An arginine on a loop of thioredoxin stands out at this binding site, where it meets both chains of an antibody Fv. Beside it lie a strand of mixed greasy and polar residues and the flanking helices.

Thioredoxin target: MAVVELNKESFQKTVTGSDFVIVDFWAPWCGPCRSFAPTYEKVSDDHPNIIFAKVNTEEEREIAQYFQIRSIPTLMIFRENVIIFNQPGALPEGSFRELVQKAGELDMVEVHKQIKEENNST

Starting Fv: VH: QVQLVQSGAEVKKPGASVKVSCKAFGYSFDLYMIHWVRQAPGQGLEWVGWIQPMNGDTRYAQKFQGRVTMTRDTSISTAYMELSRLRSDDTAVYYCARPRNFIQIDVLAYWGQGTMVTVSS VL: DIQMTQSPSSVSASVGDRVTIACQASQSVGSFLNWYQQRPGKAPQLLIYKASTLQSGVPSRFSGSGSGTDFTLTINSLQPEDFATYYCQQTQSDPTTFGGGTKLEIK

Predicted starting complex, target first:
Amino acid sequence: MAVVELNKESFQKTVTGSDFVIVDFWAPWCGPCRSFAPTYEKVSDDHPNIIFAKVNTEEEREIAQYFQIRSIPTLMIFRENVIIFNQPGALPEGSFRELVQKAGELDMVEVHKQIKEENNST
Amino acid sequence: QVQLVQSGAEVKKPGASVKVSCKAFGYSFDLYMIHWVRQAPGQGLEWVGWIQPMNGDTRYAQKFQGRVTMTRDTSISTAYMELSRLRSDDTAVYYCARPRNFIQIDVLAYWGQGTMVTVSS
Amino acid sequence: DIQMTQSPSSVSASVGDRVTIACQASQSVGSFLNWYQQRPGKAPQLLIYKASTLQSGVPSRFSGSGSGTDFTLTINSLQPEDFATYYCQQTQSDPTTFGGGTKLEIK
Repeated sequence: MAVVELNKESFQKTVTGSDFVIVDFWAPWCGPCRSFAPTYEKVSDDHPNIIFAKVNTEEEREIAQYFQIRSIPTLMIFRENVIIFNQPGALPEGSFRELVQKAGELDMVEVHKQIKEENNST
Repeated sequence: QVQLVQSGAEVKKPGASVKVSCKAFGYSFDLYMIHWVRQAPGQGLEWVGWIQPMNGDTRYAQKFQGRVTMTRDTSISTAYMELSRLRSDDTAVYYCARPRNFIQIDVLAYWGQGTMVTVSS
Repeated sequence: DIQMTQSPSSVSASVGDRVTIACQASQSVGSFLNWYQQRPGKAPQLLIYKASTLQSGVPSRFSGSGSGTDFTLTINSLQPEDFATYYCQQTQSDPTTFGGGTKLEIK
């Protein structure tokens, strides 16, 4: 399905309103971002139950600053309102498909438990 | 608590390869990058690369490209770094490290104890 | 690559002294600068991230400041356990790079 453009007003609603959101941080001047975009769109068509979003870092500087985006493209995955993946750089299609599969297979009960335990063991 | 436990010291001859392991405890291994950083005796820290355990993707510092291979076995929560065609200037302590969180992916908050690799003829 | 230059390479100081360690980047790294402490025979430990934020458990006598290219680590009221080597690290650009280190010796 179509890739969703996010902005300051829609970002949090989108991330909290779905259990599986992928975000491509990009900019129009970024050659590697433009080269990755067809791959991102192609994979999105095979996963209608996942939100594939993009954030234009030139227009959404507050979002980019909050997530400390220092290079683009950067790919970020949210599962159940928790970041579970953050990686600078584009991915080849095969690697990206494998990533989407692995992210979907996570035991989120266990993930939430481990994140909570880590925060409490200081 | 987060803990990274590395394999023991290695002594190698020039031209050989070495494979160092890093076993993770106390967190979901699949979720966080593992960085590798080395330190030659009396010298500073040098980044070697990272592996993303979820999908096996890697990034290497240019000087190691072609000689380093990073892998992982998610079933035993273990990352590996293999360095081939060893030279005497590869003598160093090799550390694995995990990021502080998912936003600060280059801020190395958790470190293994280090593995001394000595390359001598 | 961004070159990180630390100065001095070593410093001797007494317990109770205030010590300042400098780190200079070859180009701007904004606030993406971290500090690590490495005691002899041990792995590095994160002290400060994002130039000035103390990692959990780090004593308040440590502080960091700076932005752009010039950064400092300050230890107020030096303690005997502060004998170590200190490294800065930039995370603005790939590859991440470290300074050459500053060895702090207690007189």

Binder residues are labelled HC (heavy chain) or LC (light chain), and unlabelled residues belong to the target. Numbering runs sequentially along each chain rather than following an antibody scheme. All structures and changes in binding described here are computer predictions, not laboratory measurements. Each mutant is built from and compared with the template, the best design so far.

## Mutant 1: HC 59

The substitution is R to L at position 59 in HC CDR2, where arginine hydrogen-bonds to the backbone of P88. The mutant scores below the template. Leucine makes no lasting contact, probably because it is shorter and its side chain cannot donate a hydrogen bond.

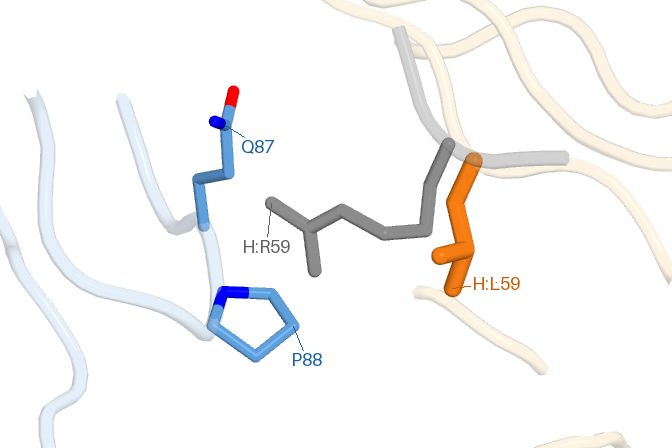
R to L at HC position 59, with the old side chain gray, the new one orange, and target Q87 and P88 blue. Throughout, dashed lines are the polar contacts of just the one model drawn; the text counts only contacts that most of the models share.

## Mutant 2: HC 28

HC S28, in CDR1, only grazes Q114. Changing S to I at position 28 has a positive predicted effect, and this mutant becomes the template. Isoleucine rests against E110, V111 and Q114, while its backbone hydrogen-bonds to Q114. The larger nonpolar side chain likely covers helix surface that serine leaves open.

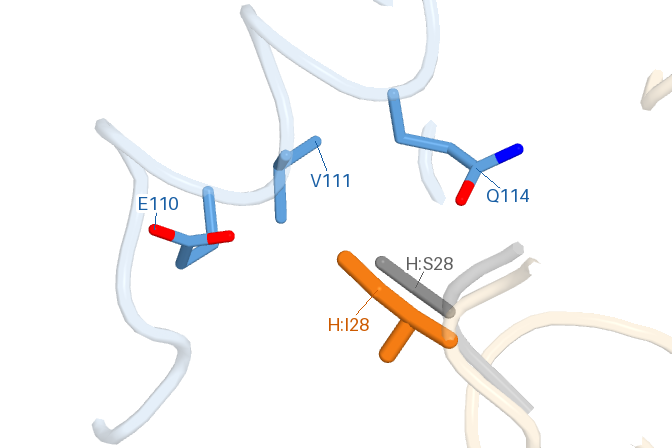
S to I at HC position 28, with target E110, V111 and Q114.

## Mutant 3: LC 94

Next comes D to Y at position 94 in LC CDR3, where aspartate has no stable partner on the target. The mutant scores above the template and replaces it. Tyrosine lies against P88, and elsewhere LC K50 gains contact with Q68. A neutral aromatic residue may suit the neighborhood of this proline better than a charged one.

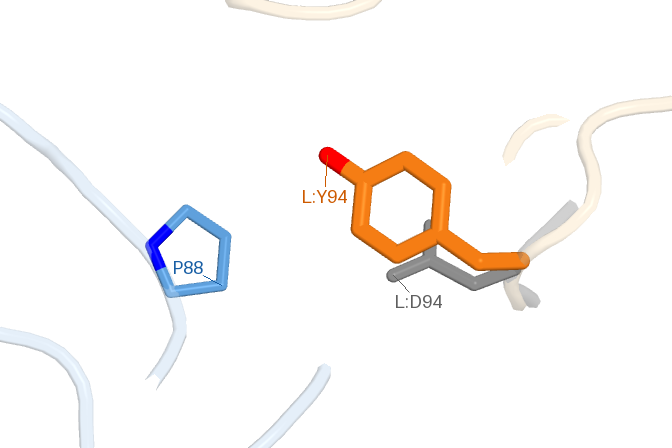
D to Y at LC position 94, beside target P88.

## Mutant 4: HC 27

HC Y27, in CDR1, brushes Q114 and E118. With Y to E at position 27, the prediction hardly moves, so the template stays. Glutamate just reaches Q114, HC D57 gains a hydrogen bond to S95, and HC M33 loses contact with Q87. The position seems too peripheral for this exchange to matter.

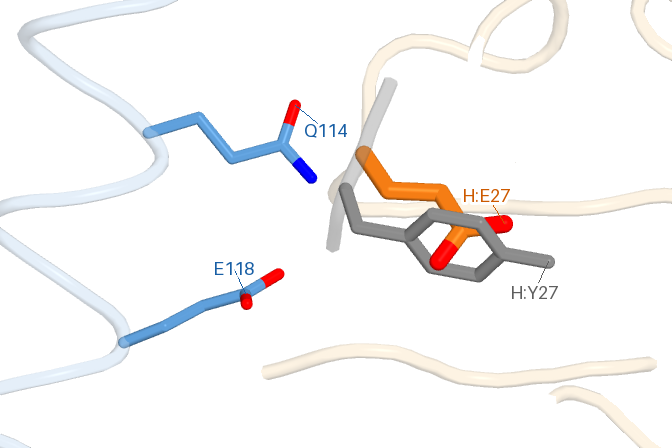
Y to E at HC position 27, near target Q114 and E118.

## Mutant 5: HC 27 and LC 32

This mutant combines Y to S at HC position 27 with F to L at LC position 32. The tyrosine skims Q114 and E118, while the phenylalanine, in LC CDR1, leans on Q68 and R70. Their joint predicted effect is negative. HC S27 hydrogen-bonds to Q114, but LC L32 keeps only R70, and LC K50 also leaves Q68. Uncovering Q68 may be the cost, though neither substitution is tested alone.

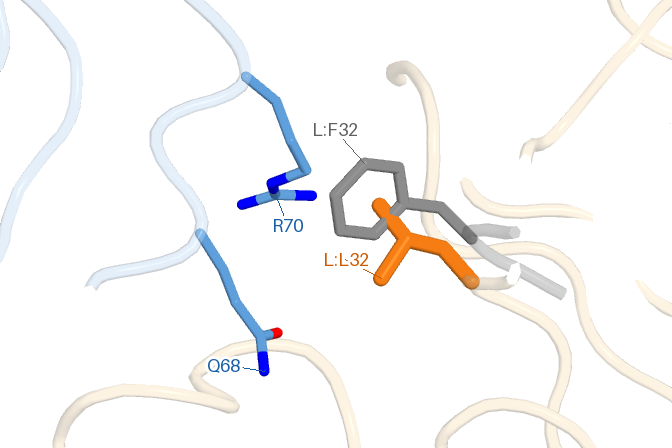
F to L at LC position 32, with target Q68 and R70.

## Mutant 6: HC 103

HC I103, in CDR3, nestles among F67, Q68 and I83. The mutant with I to H at position 103 scores below the template. Histidine still meets F67 and I83, but both it and LC K50 lose Q68. A polar ring is probably a poor match for this largely greasy patch.

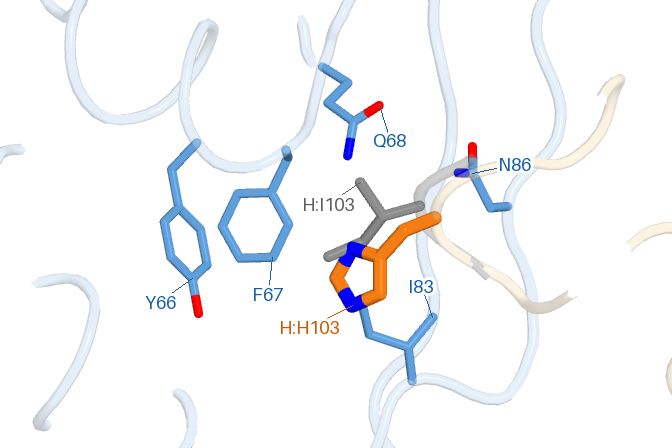
I to H at HC position 103, among target Y66, F67, Q68, I83 and N86.

## Mutant 7: LC 32

F to Y at position 32 adds a hydroxyl to the LC ring that covers Q68 and R70. The result is level with the template, which stands. Tyrosine keeps both contacts, suggesting that the ring does the work and the hydroxyl adds little.

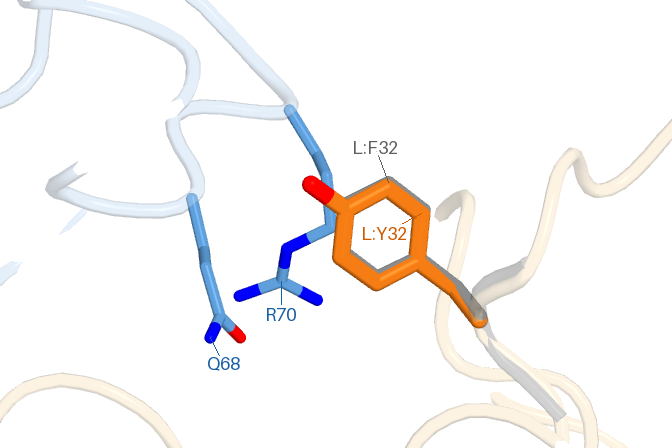
F to Y at LC position 32, beside target Q68 and R70.

## Mutant 8: HC 33

In HC CDR1, M to L at position 33 replaces a side chain that rests on Q87. The predicted effect is negative. Leucine has no consistent contact, the hydrogen bond from HC Q52 to Q87 disappears, and LC K50 parts from Q68. Flexible, unbranched methionine may reach the strand in a way leucine cannot.

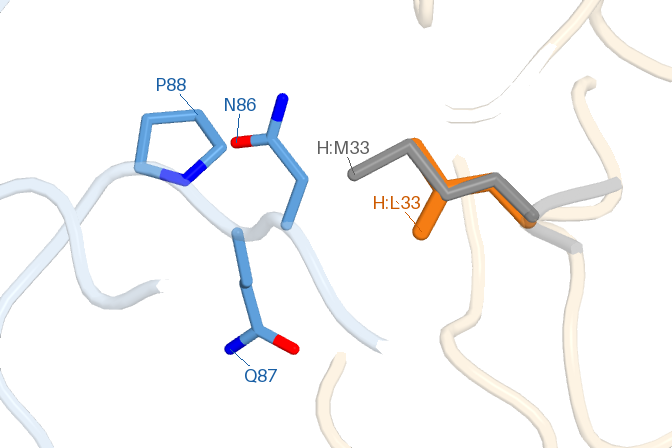
M to L at HC position 33, with target N86, Q87 and P88.

## Mutant 9: LC 92

LC Q92, in CDR3, makes only glancing contact with R70. Substituting Q to R at position 92 leaves the prediction about the same, and the change is not kept. The new arginine hydrogen-bonds to the backbone of R70, a gain perhaps offset by bringing two positive charges together.

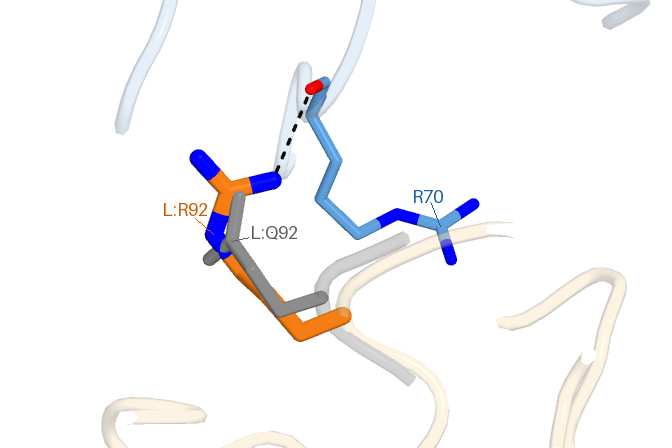
Q to R at LC position 92, next to target R70.

## Mutant 10: HC 102

HC F102, in CDR3, lies over I83 and I84 and hydrogen-bonds to N86 through its backbone. F to V at position 102 proves neutral, leaving the template in place. Valine touches I83 and F85 and keeps the backbone bond, and HC I103 adds its own to N86. The salt bridge from HC R98 to E118 is lost, as is the contact of LC K50 with Q68. These gains and losses may cancel.

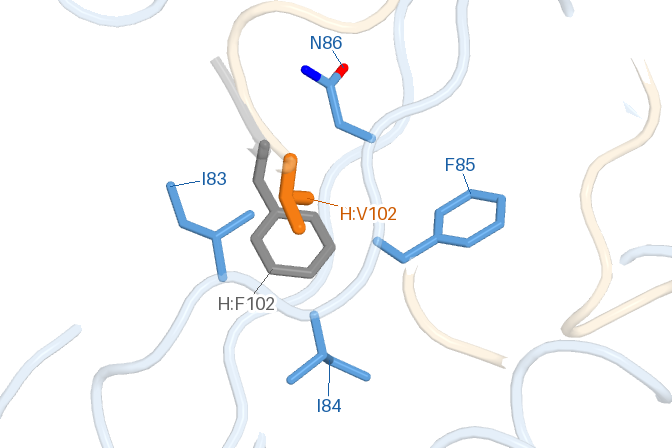
F to V at HC position 102, along target I83, I84, F85 and N86.

## Mutant 11: LC 94

Y to F at position 94 removes the hydroxyl from the LC ring that sits on P88. The mutant scores alongside the template, so tyrosine stays. Phenylalanine has no persistent contact, LC T91 gains a hydrogen bond to R70, and LC K50 leaves Q68. The earlier improvement here may therefore owe more to replacing aspartate than to touching P88.

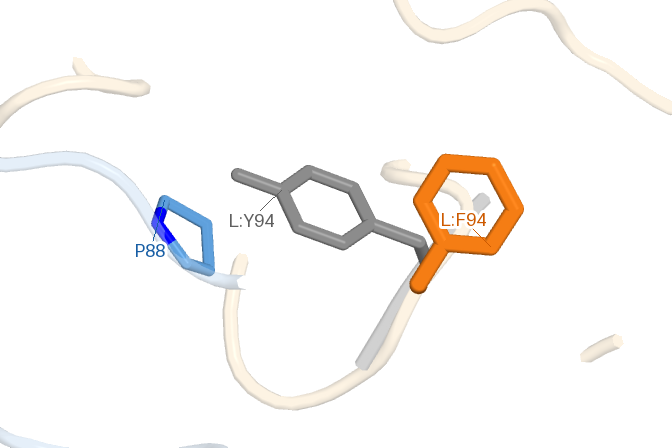
Y to F at LC position 94, near target P88.

## Mutant 12: HC 106

HC D106, in CDR3, forms a salt bridge with R70. After D to W at position 106, the design scores below the template. Tryptophan finds no steady partner, while LC K50 loses Q68 and LC Y94 loses P88. The missing charge pair is the likeliest cause, and the added bulk may also disturb the nearby LC.

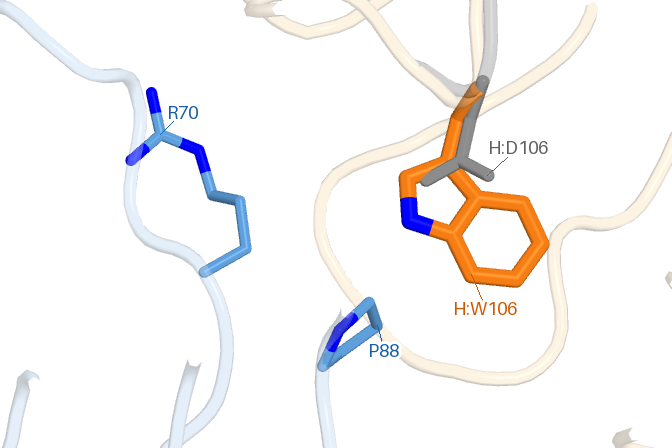
D to W at HC position 106, with target R70 and P88.

## Mutant 13: HC 102

F to T at position 102 puts a small polar residue where the HC ring covers I83 and I84. The predicted effect is negligible, and the template holds. Threonine touches I83, hydrogen-bonds to its backbone and preserves the bond to N86. HC M54 now reaches I84 and the HC I103 backbone bonds to N86, while LC K50 loses Q68. Backbone bonding seems to matter more here than side-chain size.

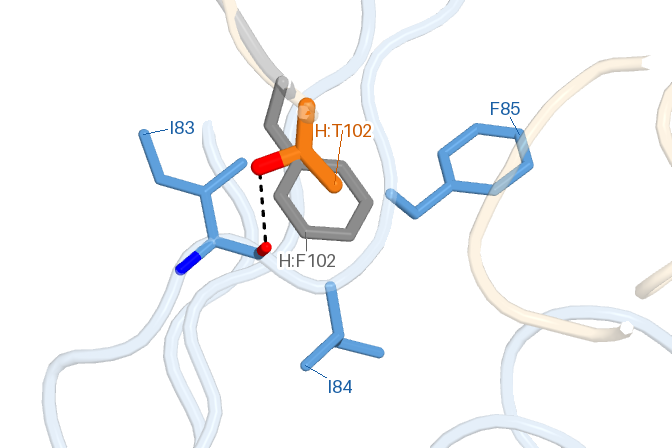
F to T at HC position 102, beside target I83, I84 and F85.

## Mutant 14: HC 55 and HC 102

Two HC substitutions come together: N to I at position 55, in CDR2, and F to L at position 102. The asparagine lightly touches F85, Q87, L91 and L99, and the phenylalanine covers I83 and I84. The mutant scores above the template, and both substitutions are carried forward.

HC I55 settles against L91, E98 and L99, while HC L102 keeps the contacts of phenylalanine. HC M54 gains contact with F85 and HC D57 with Q87, although HC Q52 loses its hydrogen bond to Q87. Better burial of the target's leucines is a plausible reason, but neither substitution can be credited alone.

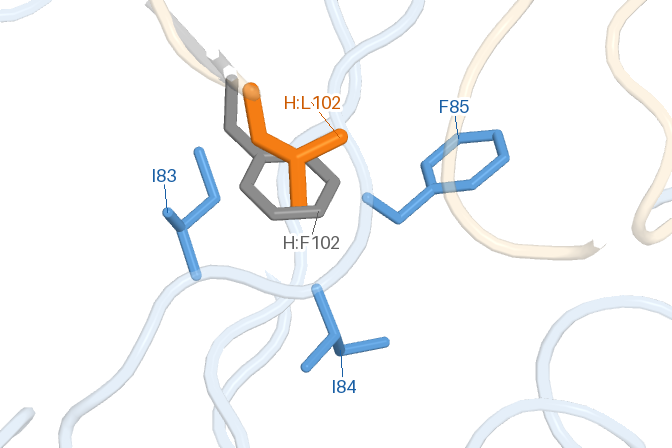
F to L at HC position 102, with target I83, I84 and F85.

## Mutant 15: HC 103

In this template, HC I103 contacts F67 and Q68. I to F at position 103 makes no appreciable difference and is not retained. Phenylalanine keeps both contacts and adds a backbone hydrogen bond to N86, while HC M54 loses F85. Set beside the histidine result, this suggests that a ring is acceptable if it is nonpolar.

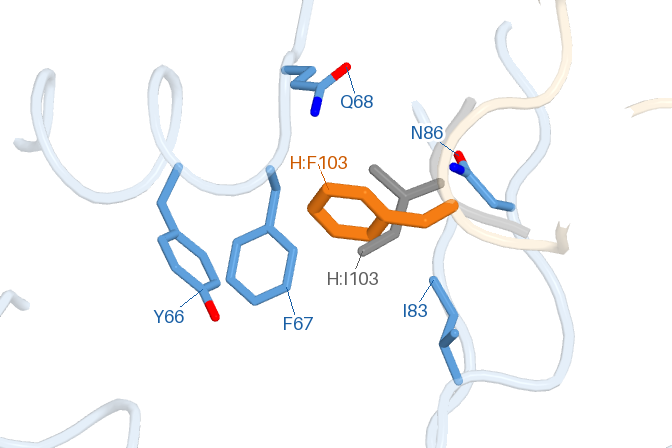
I to F at HC position 103, among target Y66, F67, Q68, I83 and N86.

## What the predictions favor

The best design is mutant 14, which scores far above the start. It carries S to I at HC position 28, N to I at HC position 55, F to L at HC position 102, and D to Y at LC position 94.

Its sequence: VH: QVQLVQSGAEVKKPGASVKVSCKAFGYIFDLYMIHWVRQAPGQGLEWVGWIQPMIGDTRYAQKFQGRVTMTRDTSISTAYMELSRLRSDDTAVYYCARPRNLIQIDVLAYWGQGTMVTVSS VL: DIQMTQSPSSVSASVGDRVTIACQASQSVGSFLNWYQQRPGKAPQLLIYKASTLQSGVPSRFSGSGSGTDFTLTINSLQPEDFATYYCQQTQSYPTTFGGGTKLEIK

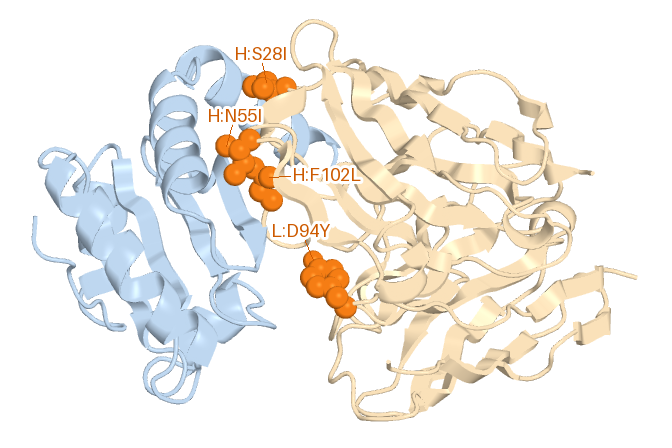
The final complex, with the target pale blue, the binder pale orange, and side chains that differ from the start as orange spheres.

Around R70, the predictions favor a negative charge at HC 106 and an aromatic ring at LC 32. They favor a nonpolar side chain at HC 103 against F67, methionine at HC 33 beside Q87, and isoleucine at HC 28 on the helix bearing V111. Either tyrosine or phenylalanine serves at LC 94. Isoleucine at HC 55, facing L91 and L99, is favored at least in combination with HC L102. HC 102 itself accepts varied side chains, all of which preserve the backbone bond to N86.

The changes to avoid are bulk in place of charge at HC 106, a polar ring at HC 103, aspartate at LC 94, leucine at HC 33 or HC 59, and the pairing of HC S27 with LC L32. An extra hydrogen bond does not by itself promise better predicted binding. The improvements here all involve placing a larger, more hydrophobic side chain where the old one made little or no contact.